# An antibody Fv against a putative colanic acid biosynthesis acetyltransferase

The binder covers a patch of strands and adjoining loops near the C-terminal end of the target, a putative colanic acid biosynthesis acetyltransferase from an Opitutae bacterium. Valine, isoleucine and proline lie among charged residues on this surface. All structures and binding effects described here are computed rather than measured, and may be mistaken.

Target sequence: MGAQIGDSCLIQQRVDILTPWNLIMEDCVVLAHDVRILNFTTVTIHSMTVISQYTNLCTGTHDYTHPHFPLIFKPIVIGAESWVASGAFIAPGVTLGRGCVIGANAVVTKDMPEWTVCAGNPCKVIKVRVIQS

Starting Fv: VH: QVQLQQPGAELVMPGASVKLSCKASGYTFTLHWIHWVKQRPGEGLEWIGEILPAFSYKNDNQKFKGKATLTVDKSSSTAYMQLSSLTSEDSAVYYCARNDVDGITIIPMAYWGQGTSVTVSS VL: DIQMTQSPSSLSASLGGKVTITCKASQDLGDELAWYQHKPGKGPRLLIHYASKLQPGIPSRFSGSGSGRDYSFSISNLEPVDIATYYCLQYYIGATFGAGTKLELK

Co-folded model of the target and the binder:
């Protein structure tokens, strides 16, 4: 399909990718079932990242500050070792840092820093992600 | 256990700058949001902004843009707020405060310092 | 910018009585509304977060309720130690305190 896909990736059933040639997935990435990638421009998913079911990665929006509402396309970057929980929405132009955790049903409209747990609508930084004691 | 230590008072000249400190202890400094709050004599509490020390990630009240600058020193577990171009309107008590978290639920400004009383001499 | 309208600005009440303070937000807060007690010479004290969740160690005579834009805070069975100024705080987007309510005993 023209996507750049690394080794040991898992793509579950009913994953929808609008333009596969604009998708870059590194090694060990999981796209769970019913993930939608509405990629009018580049979506990059770095290694060891899990995108959980029903999550929407959308690179397109309209400029609502203009009377004609022109289409805008901005790339999405998901850092390595990230976990995007079920039902999240990632808006155009968002970068998630390495090790970022996005809570279920979060609406992410701006960049989130590495190694943080983020949640809510609008999504905001809750706390630092701690993996080891 | 969690403690936020602030100096009791600062006396400063108009037009100068002051750097207020908030020394944290009893927890891992880098992991938790630190807020700054202003209270002028006889007035209410006013939120200045917050900083997450691990990455110096900030959310600021636009009202204090250009007036207050939030920084941290990770090695000393100390948060700082610099106030610039001081006027009598800046004479106030300034508090630092730390969030707590229950799972992903924010518990806002659960721990407070005792405040620093800043007096801008006339 | 979320604006918070806290009412009333001051209250007088009798020991053992009940008082209610309200805060109205300029937009829906998703229950991200807290209540603080502030006494002179001390840092503020968090009483309630998430509209109605009482902090550990806070007596059950303090309560919070409300949703959307409209929130209430009540103190029942008033005691002398409750003399203080009370603030609501929205923490949905940034943070904004209400103007405060000064509680005095008659």
């Amino acid at each position: 399909m023209g996507a750049q896909i690394g080794d040991s990736c898992l793509i579950q059933q009913r994953v929808d990718i609008l333009t596969p040639w604009n998708l870059i997935m590194e090694d060990c990435v999981v796209l769970a079932h019913d993930v939608r990638i509405l990629n009018f421009t580049t979506v990059t998913i770095h290694s060891m990242t899990v995108i959980s079911q029903y999550t929407n990665l959308c690179t397109g929006t309209h400029d609502y500050t203009h009377p004609h509402f022109p289409l805008i396309f901005k790339p999405i970057v998901i850092g390595a070792e990230s976990w995007v929980a079920s039902g999240a929405f990632i808006a155009p132009g968002v970068t998630l840092g390495r090790g970022c955790v996005i809570g279920a049903n979060a609406v992410v409209t701006k960049d989130m820093p590495e190694w943080t747990v983020c949640a809510g609508n609008p999504c905001k930084v809750i706390k630092v992600r701690v993996i080891q004691s | 256990q969690v403690q936020l230590q602030q100096p009791g008072a600062e006396l400063v000249m108009p037009g100068a700058s002051v750097k207020l400190s908030c020394k944290a202890s009893g927890y891992t400094f880098t992991l938790h949001w630190i807020h700054w709050v202003k209270q002028r004599p006889g007035e209410g509490l006013e939120w200045i902004g917050e900083i997450l020390p691990a990455f110096s990630y900030k959310n600021d009240n636009q009202k204090f843009k250009g007036k207050a600058t939030l920084t941290v020193d990770k090695s000393s577990s100390t948060a700082y707020m610099q106030l610039s171009s001081l006027t009598s309107e800046d004479s106030a008590v300034y508090y630092c405060a730390r969030n707590d978290v229950d799972g992903i639920t924010i518990i806002p400004m659960a721990y407070w310092g005792q405040g620093t009383s800043v007096t801008v001499s006339s | 910018d979320i604006q918070m309208t806290q009412s009333p600005s001051s209250l007088s009440a009798s020991l053992g009585g009940k008082v209610t303070i309200t805060c109205k937000a300029s937009q829906d807060l998703g229950d991200e509304l807290a209540w603080y007690q502030h006494k002179p010479g001390k840092g503020p004290r968090l009483l309630i977060h998430y509209a109605s969740k009482l902090q550990p160690g806070i007596p059950s005579r303090f309560s919070g309720s409300g949703s959307g834009r409209d929130y209430s805070f009540s103190i029942s069975n008033l005691e002398p130690v409750d003399i203080a100024t009370y603030y609501c705080l929205q923490y949905y987007i940034g943070a904004t305190f209400g103007a405060g309510t000064k509680l005095e005993l008659k």

Numbering is sequential along each chain and follows no antibody scheme. Binder residues are labelled VH or VL. Each mutant is made from, and compared with, the incumbent, the best design so far.

## Contacts along the target strand and its flanking loops

The first mutant combines VL Tyr92 to Ser with VL Ile93 to Arg. The tyrosine rests on target Pro122 and hydrogen-bonds to the Asn121 backbone, while its own backbone bonds to Lys124; the isoleucine grazes Pro122. This variant is predicted to bind about as tightly as the incumbent, which stays. Serine keeps only the backbone bond and arginine still grazes Pro122, suggesting that the tyrosine ring is dispensable.

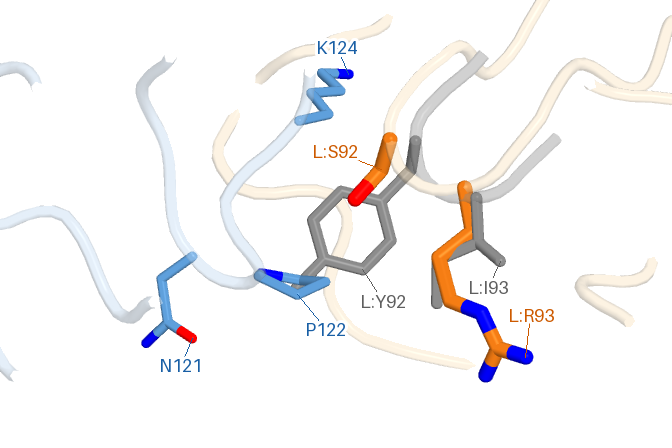
VL Tyr92 to Ser and VL Ile93 to Arg beside target Asn121, Pro122 and Lys124, with old side chains gray, new ones orange and target residues blue. Here and below, any dashes link polar atoms that lie close in one sampled model; the text follows the consensus of the predictions, so the two can differ.

VH Phe55 to Tyr and VH Gly103 to Arg alter a ring lying against target Glu114, Trp115 and Thr116 and a glycine whose backbone bonds to target Lys127. In their presence, predicted binding appears diminished. No reliable pose emerges to show whether the added hydroxyl or the bulky cation is responsible.

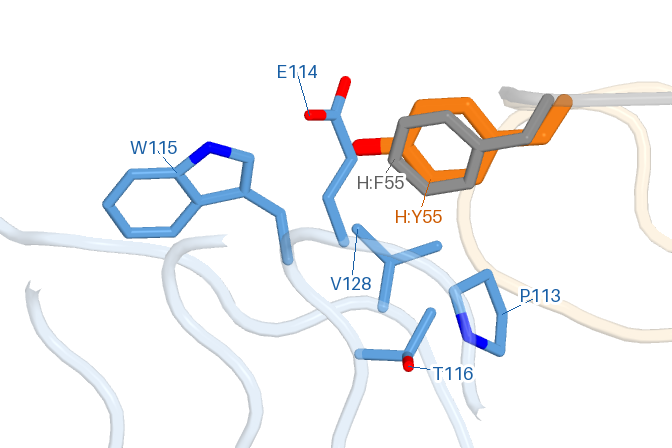
VH Phe55 to Tyr near target Glu114, Trp115 and Thr116.

VH Val101 to Leu is paired with VH Ile106 to Arg. Both original residues touch target Ile126, with the valine also reaching Lys127 and the isoleucine Lys124. The variant is computed to be a far weaker binder than the incumbent. Its placement is uncertain, but arginine plausibly suits a lysine-flanked hydrophobic site poorly, and leucine may crowd it.

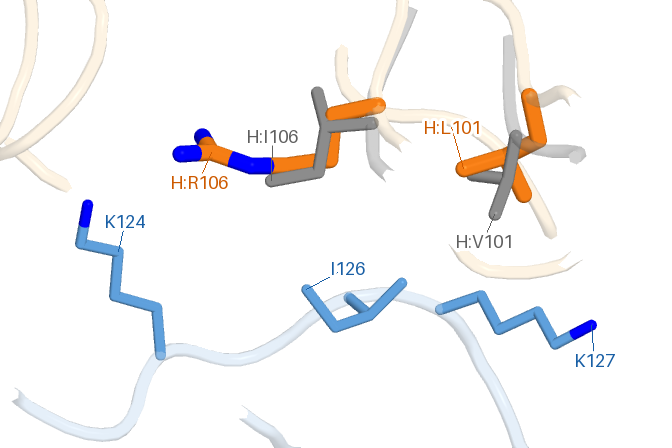
VH Ile106 to Arg and VH Val101 to Leu beside target Lys124, Ile126 and Lys127.

VH Leu31 to Ile and VL Tyr91 to Phe change a leucine resting on target Val128 and Val130 and a tyrosine whose backbone bonds to target Lys124. The model indicates that the pair weakens the interface. With no dependable geometry, the effects of shifted branching and a missing hydroxyl cannot be separated.

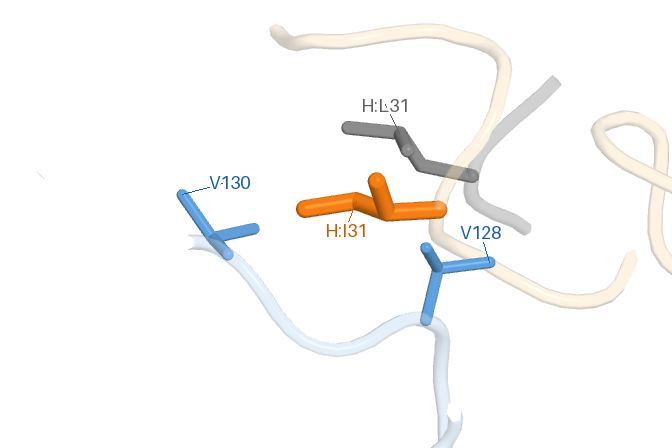
VH Leu31 to Ile beside target Val128 and Val130.

## The VH loops and the margins of the site

VH His32 to Tyr and VH Ile104 to Leu affect a histidine without persistent target contact and an isoleucine that brushes target Val117, Ala119 and Ile126. The mutant is expected to bind about as tightly as the incumbent and is not retained. Both positions stay as loosely engaged as before, which probably explains their tolerance.

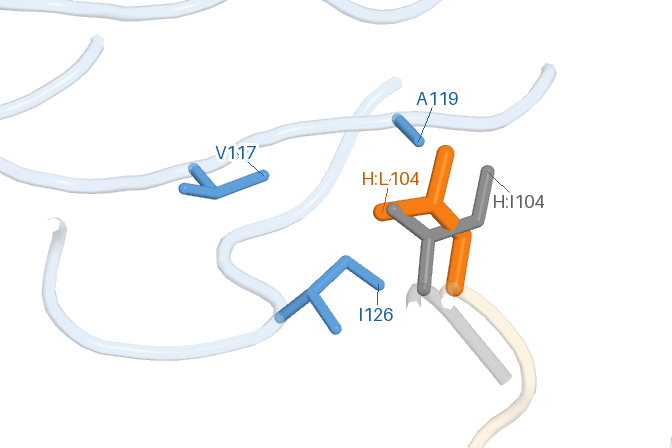
VH Ile104 to Leu near target Val117, Ala119 and Ile126.

VH Ile104 to Leu recurs alongside VH Tyr57 to Phe, where the tyrosine lies against target Pro113 and Val125. With these mutations, modelled binding appears diminished, and the pose is unresolved. Because the leucine is tolerated in the preceding mutant, loss of the tyrosine hydroxyl is the likelier cause, although the contacts reveal no role for that group.

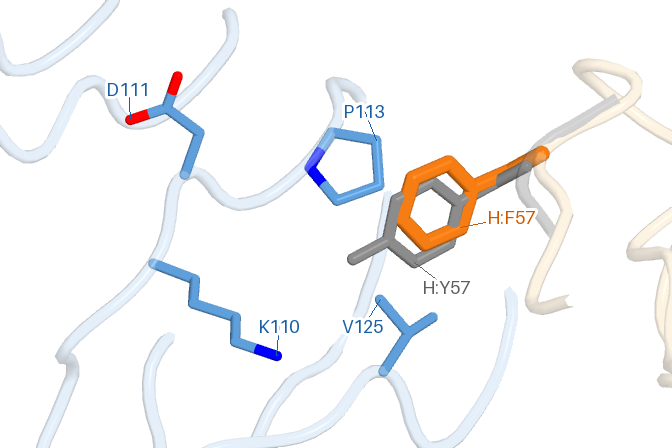
VH Tyr57 to Phe near target Pro113 and Val125.

VH Leu31 to Phe enlarges the residue on target Val128 and Val130, while VH Trp33 to Ile replaces an indole that covers target Val125 and hydrogen-bonds to its backbone. This variant is predicted to be a much weaker binder. It has no trustworthy pose, so crowding at the first site and a gap at the second remain conjectures.

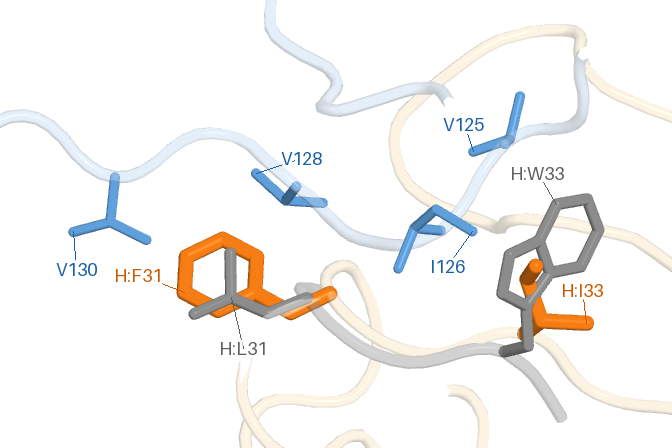
VH Leu31 to Phe and VH Trp33 to Ile beside target Val125, Ile126, Val128 and Val130.

VH Phe55 to His changes the ring against target Glu114, Trp115 and Thr116, and VH Lys58 to Ile changes a residue with no lasting target contact. According to the model, the pair strengthens the interface, and this mutant becomes the incumbent. Histidine meets target Pro113 and hydrogen-bonds to the Glu114 backbone, while the new isoleucine remains unengaged. Elsewhere, VH Trp33 gains a bond to the backbone of target Ile126, and VH Ile106 loses its packing against target Lys124. A smaller, polar ring may suit this loop, though neither mutation is tested alone.

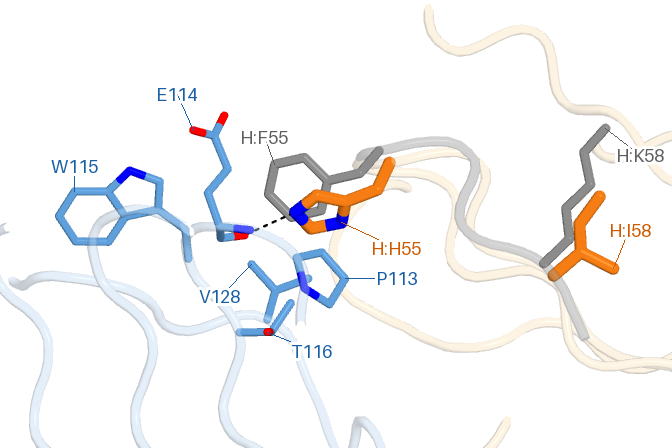
VH Phe55 to His and VH Lys58 to Ile with target Pro113, Glu114, Trp115 and Thr116.

VH Gly103 to Pro and VL Ile93 to Leu alter the glycine bonded to target Lys127 and an isoleucine now seated on target Pro122. The variant is predicted to bind far less tightly than the incumbent. Its contacts cannot be assigned, but the setbacks with both proline and arginine suggest that this VH position needs glycine's small size or backbone freedom.

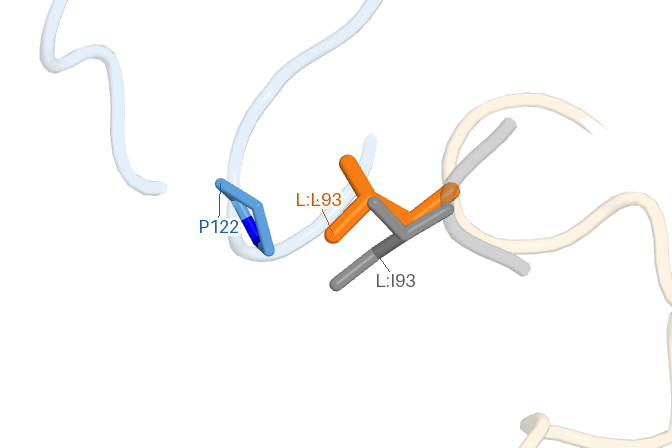
VL Ile93 to Leu beside target Pro122.

## The strand from target Val125 to Val128 and its surroundings

VH Leu52 to Arg replaces a side chain resting on target Val128, and VH Ile104 to Val shortens the one skimming target Val117, Ala119 and Ile126. In their presence, computed binding appears greatly diminished. No settled pose results; a plausible cost is forcing a charge against the nonpolar Val128.

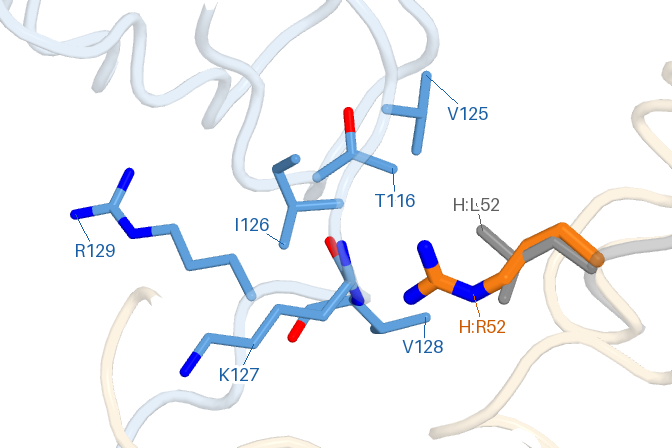
VH Leu52 to Arg, overlaid on the earlier design's pose, near target Lys127, Val128 and Arg129.

VH Trp33 to Phe accompanies VH Ile104 to Asp. The tryptophan covers target Val125 and bonds to the backbones of Val125 and Ile126, whereas the isoleucine makes only its glancing contacts. The variant is predicted to be a stronger binder and becomes the incumbent. Phenylalanine gives up the hydrogen bonds but stays against Val125, and aspartate forms a salt bridge with target Lys127. The charge pair may outweigh the lost bonds, although the two mutations' contributions are not isolated.

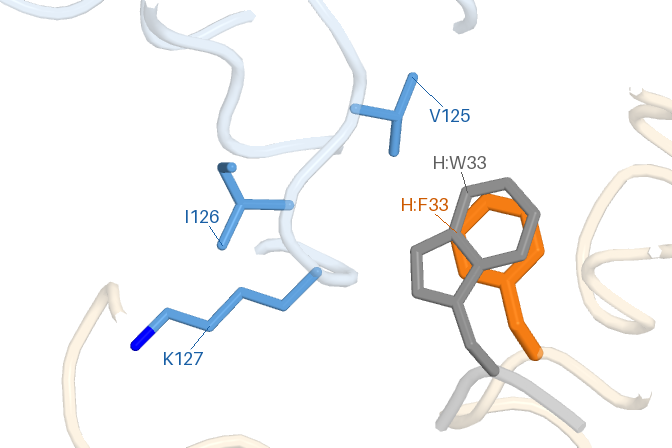
VH Trp33 to Phe beside target Val125, Ile126 and Lys127.

VH Leu31 to Thr and VH Ile106 to Phe change the leucine on target Val128 and Val130 and the isoleucine on target Ile126. In the model, they weaken the interface severely. Threonine merely grazes Val128, while phenylalanine still lies against Ile126. Lost hydrophobic cover over the valines is a likely reason, though the larger ring could also contribute.

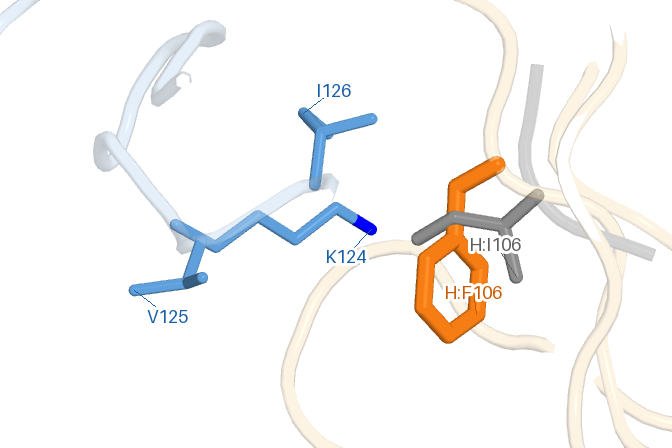
VH Ile106 to Phe beside target Lys124, Val125 and Ile126.

VH Tyr57 to Trp enlarges the ring on target Pro113 and Val125, and VL Ile93 to Leu reshapes the side chain on target Pro122. This variant is expected to bind less tightly than the incumbent. Both new residues keep the same partners, so the contacts leave the decline unexplained.

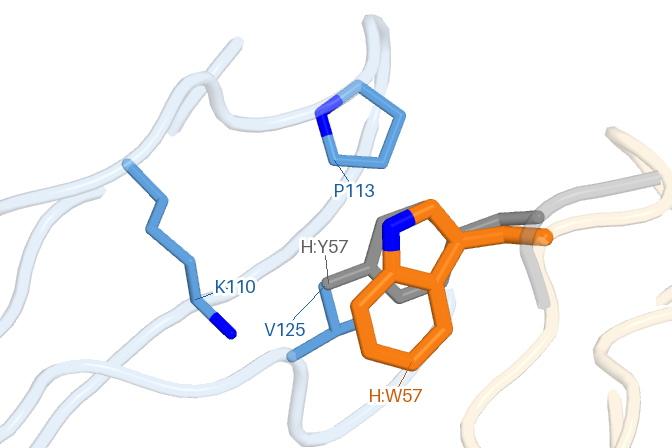
VH Tyr57 to Trp near target Lys110, Pro113 and Val125.

VH Phe33 to Ile and VH Val101 to Gln replace residues lying against target Val125 and Lys127, respectively. With both present, predicted binding appears sharply diminished. Glutamine keeps the Lys127 contact, but isoleucine scarcely reaches Val125 and Ile126. Both mutants with isoleucine at VH position 33 fare very poorly, suggesting that an aromatic ring is needed to fill this space.

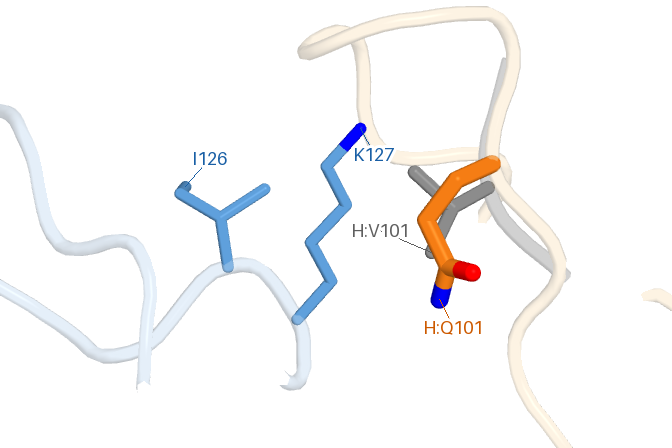
VH Val101 to Gln beside target Ile126 and Lys127.

VH His55 to Val is combined with VL Tyr92 to His. The outgoing histidine touches target Pro113 and Glu114 and bonds to the latter's backbone; the tyrosine bonds to the backbone of target Asn121 and, through its own backbone, to Lys124. The variant is computed to be a stronger binder and replaces the incumbent. Valine only brushes Pro113, Glu114 and Thr116, and VL His92 keeps just the Lys124 bond, but VH Ala54 now settles against target Val128. A subtle reseating of the VH loop may help, although the contacts do not fully explain the gain or assign it to either mutation.

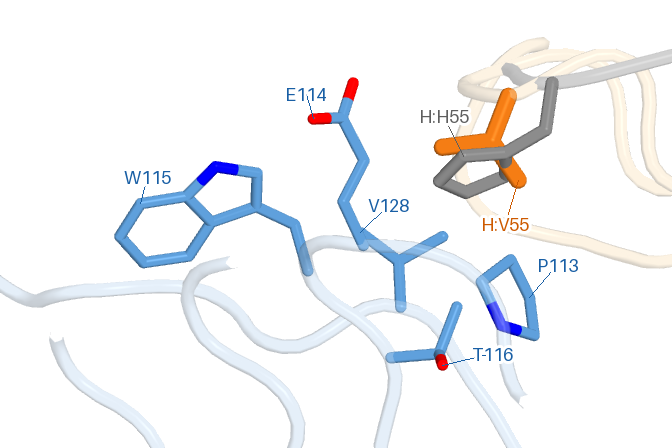
VH His55 to Val near target Pro113, Glu114, Thr116 and Val128.

## The interface as a whole

The best design carries VH Trp33 to Phe, Phe55 to Val, Lys58 to Ile and Ile104 to Asp, together with VL Tyr92 to His. It is predicted to bind far better than the starting Fv, and its interface is modelled with confidence.

Final Fv: VH: QVQLQQPGAELVMPGASVKLSCKASGYTFTLHFIHWVKQRPGEGLEWIGEILPAVSYINDNQKFKGKATLTVDKSSSTAYMQLSSLTSEDSAVYYCARNDVDGDTIIPMAYWGQGTSVTVSS VL: DIQMTQSPSSLSASLGGKVTITCKASQDLGDELAWYQHKPGKGPRLLIHYASKLQPGIPSRFSGSGSGRDYSFSISNLEPVDIATYYCLQYHIGATFGAGTKLELK

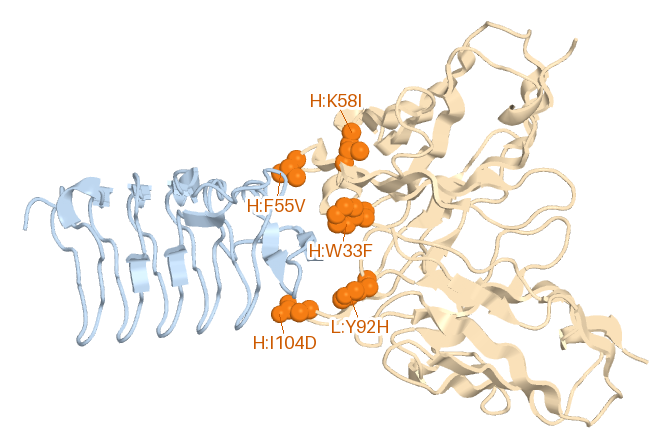
The final complex, with the target pale blue, the binder pale orange and side chains that differ from the start as orange spheres.

The predictions favor a binder that covers the target's nonpolar side chains and meets its lysines with acids. Aromatic VH Phe33 and Tyr57 cover target Val125, with the tyrosine also reaching Pro113. Aliphatic VH Leu31, Leu52 and Ala54 gather around target Val128, VH Ile106 rests on target Ile126, and VL Ile93 on target Pro122. Target Lys124 takes a salt bridge from VL Glu32 and backbone hydrogen bonds from VL Tyr91 and His92. Target Lys127 likewise pairs with VH Asp104, supported by VH Val101 and the backbone of VH Gly103. VH position 55 and VL position 92 accept smaller side chains than they start with.

Because every mutation is tested with a partner, the cautions are inferences. The predictions disfavor arginine at VH positions 52 and 106, replacement of VH Gly103, loss of the ring at VH position 33, and even conservative changes to VH Leu31 or Tyr57.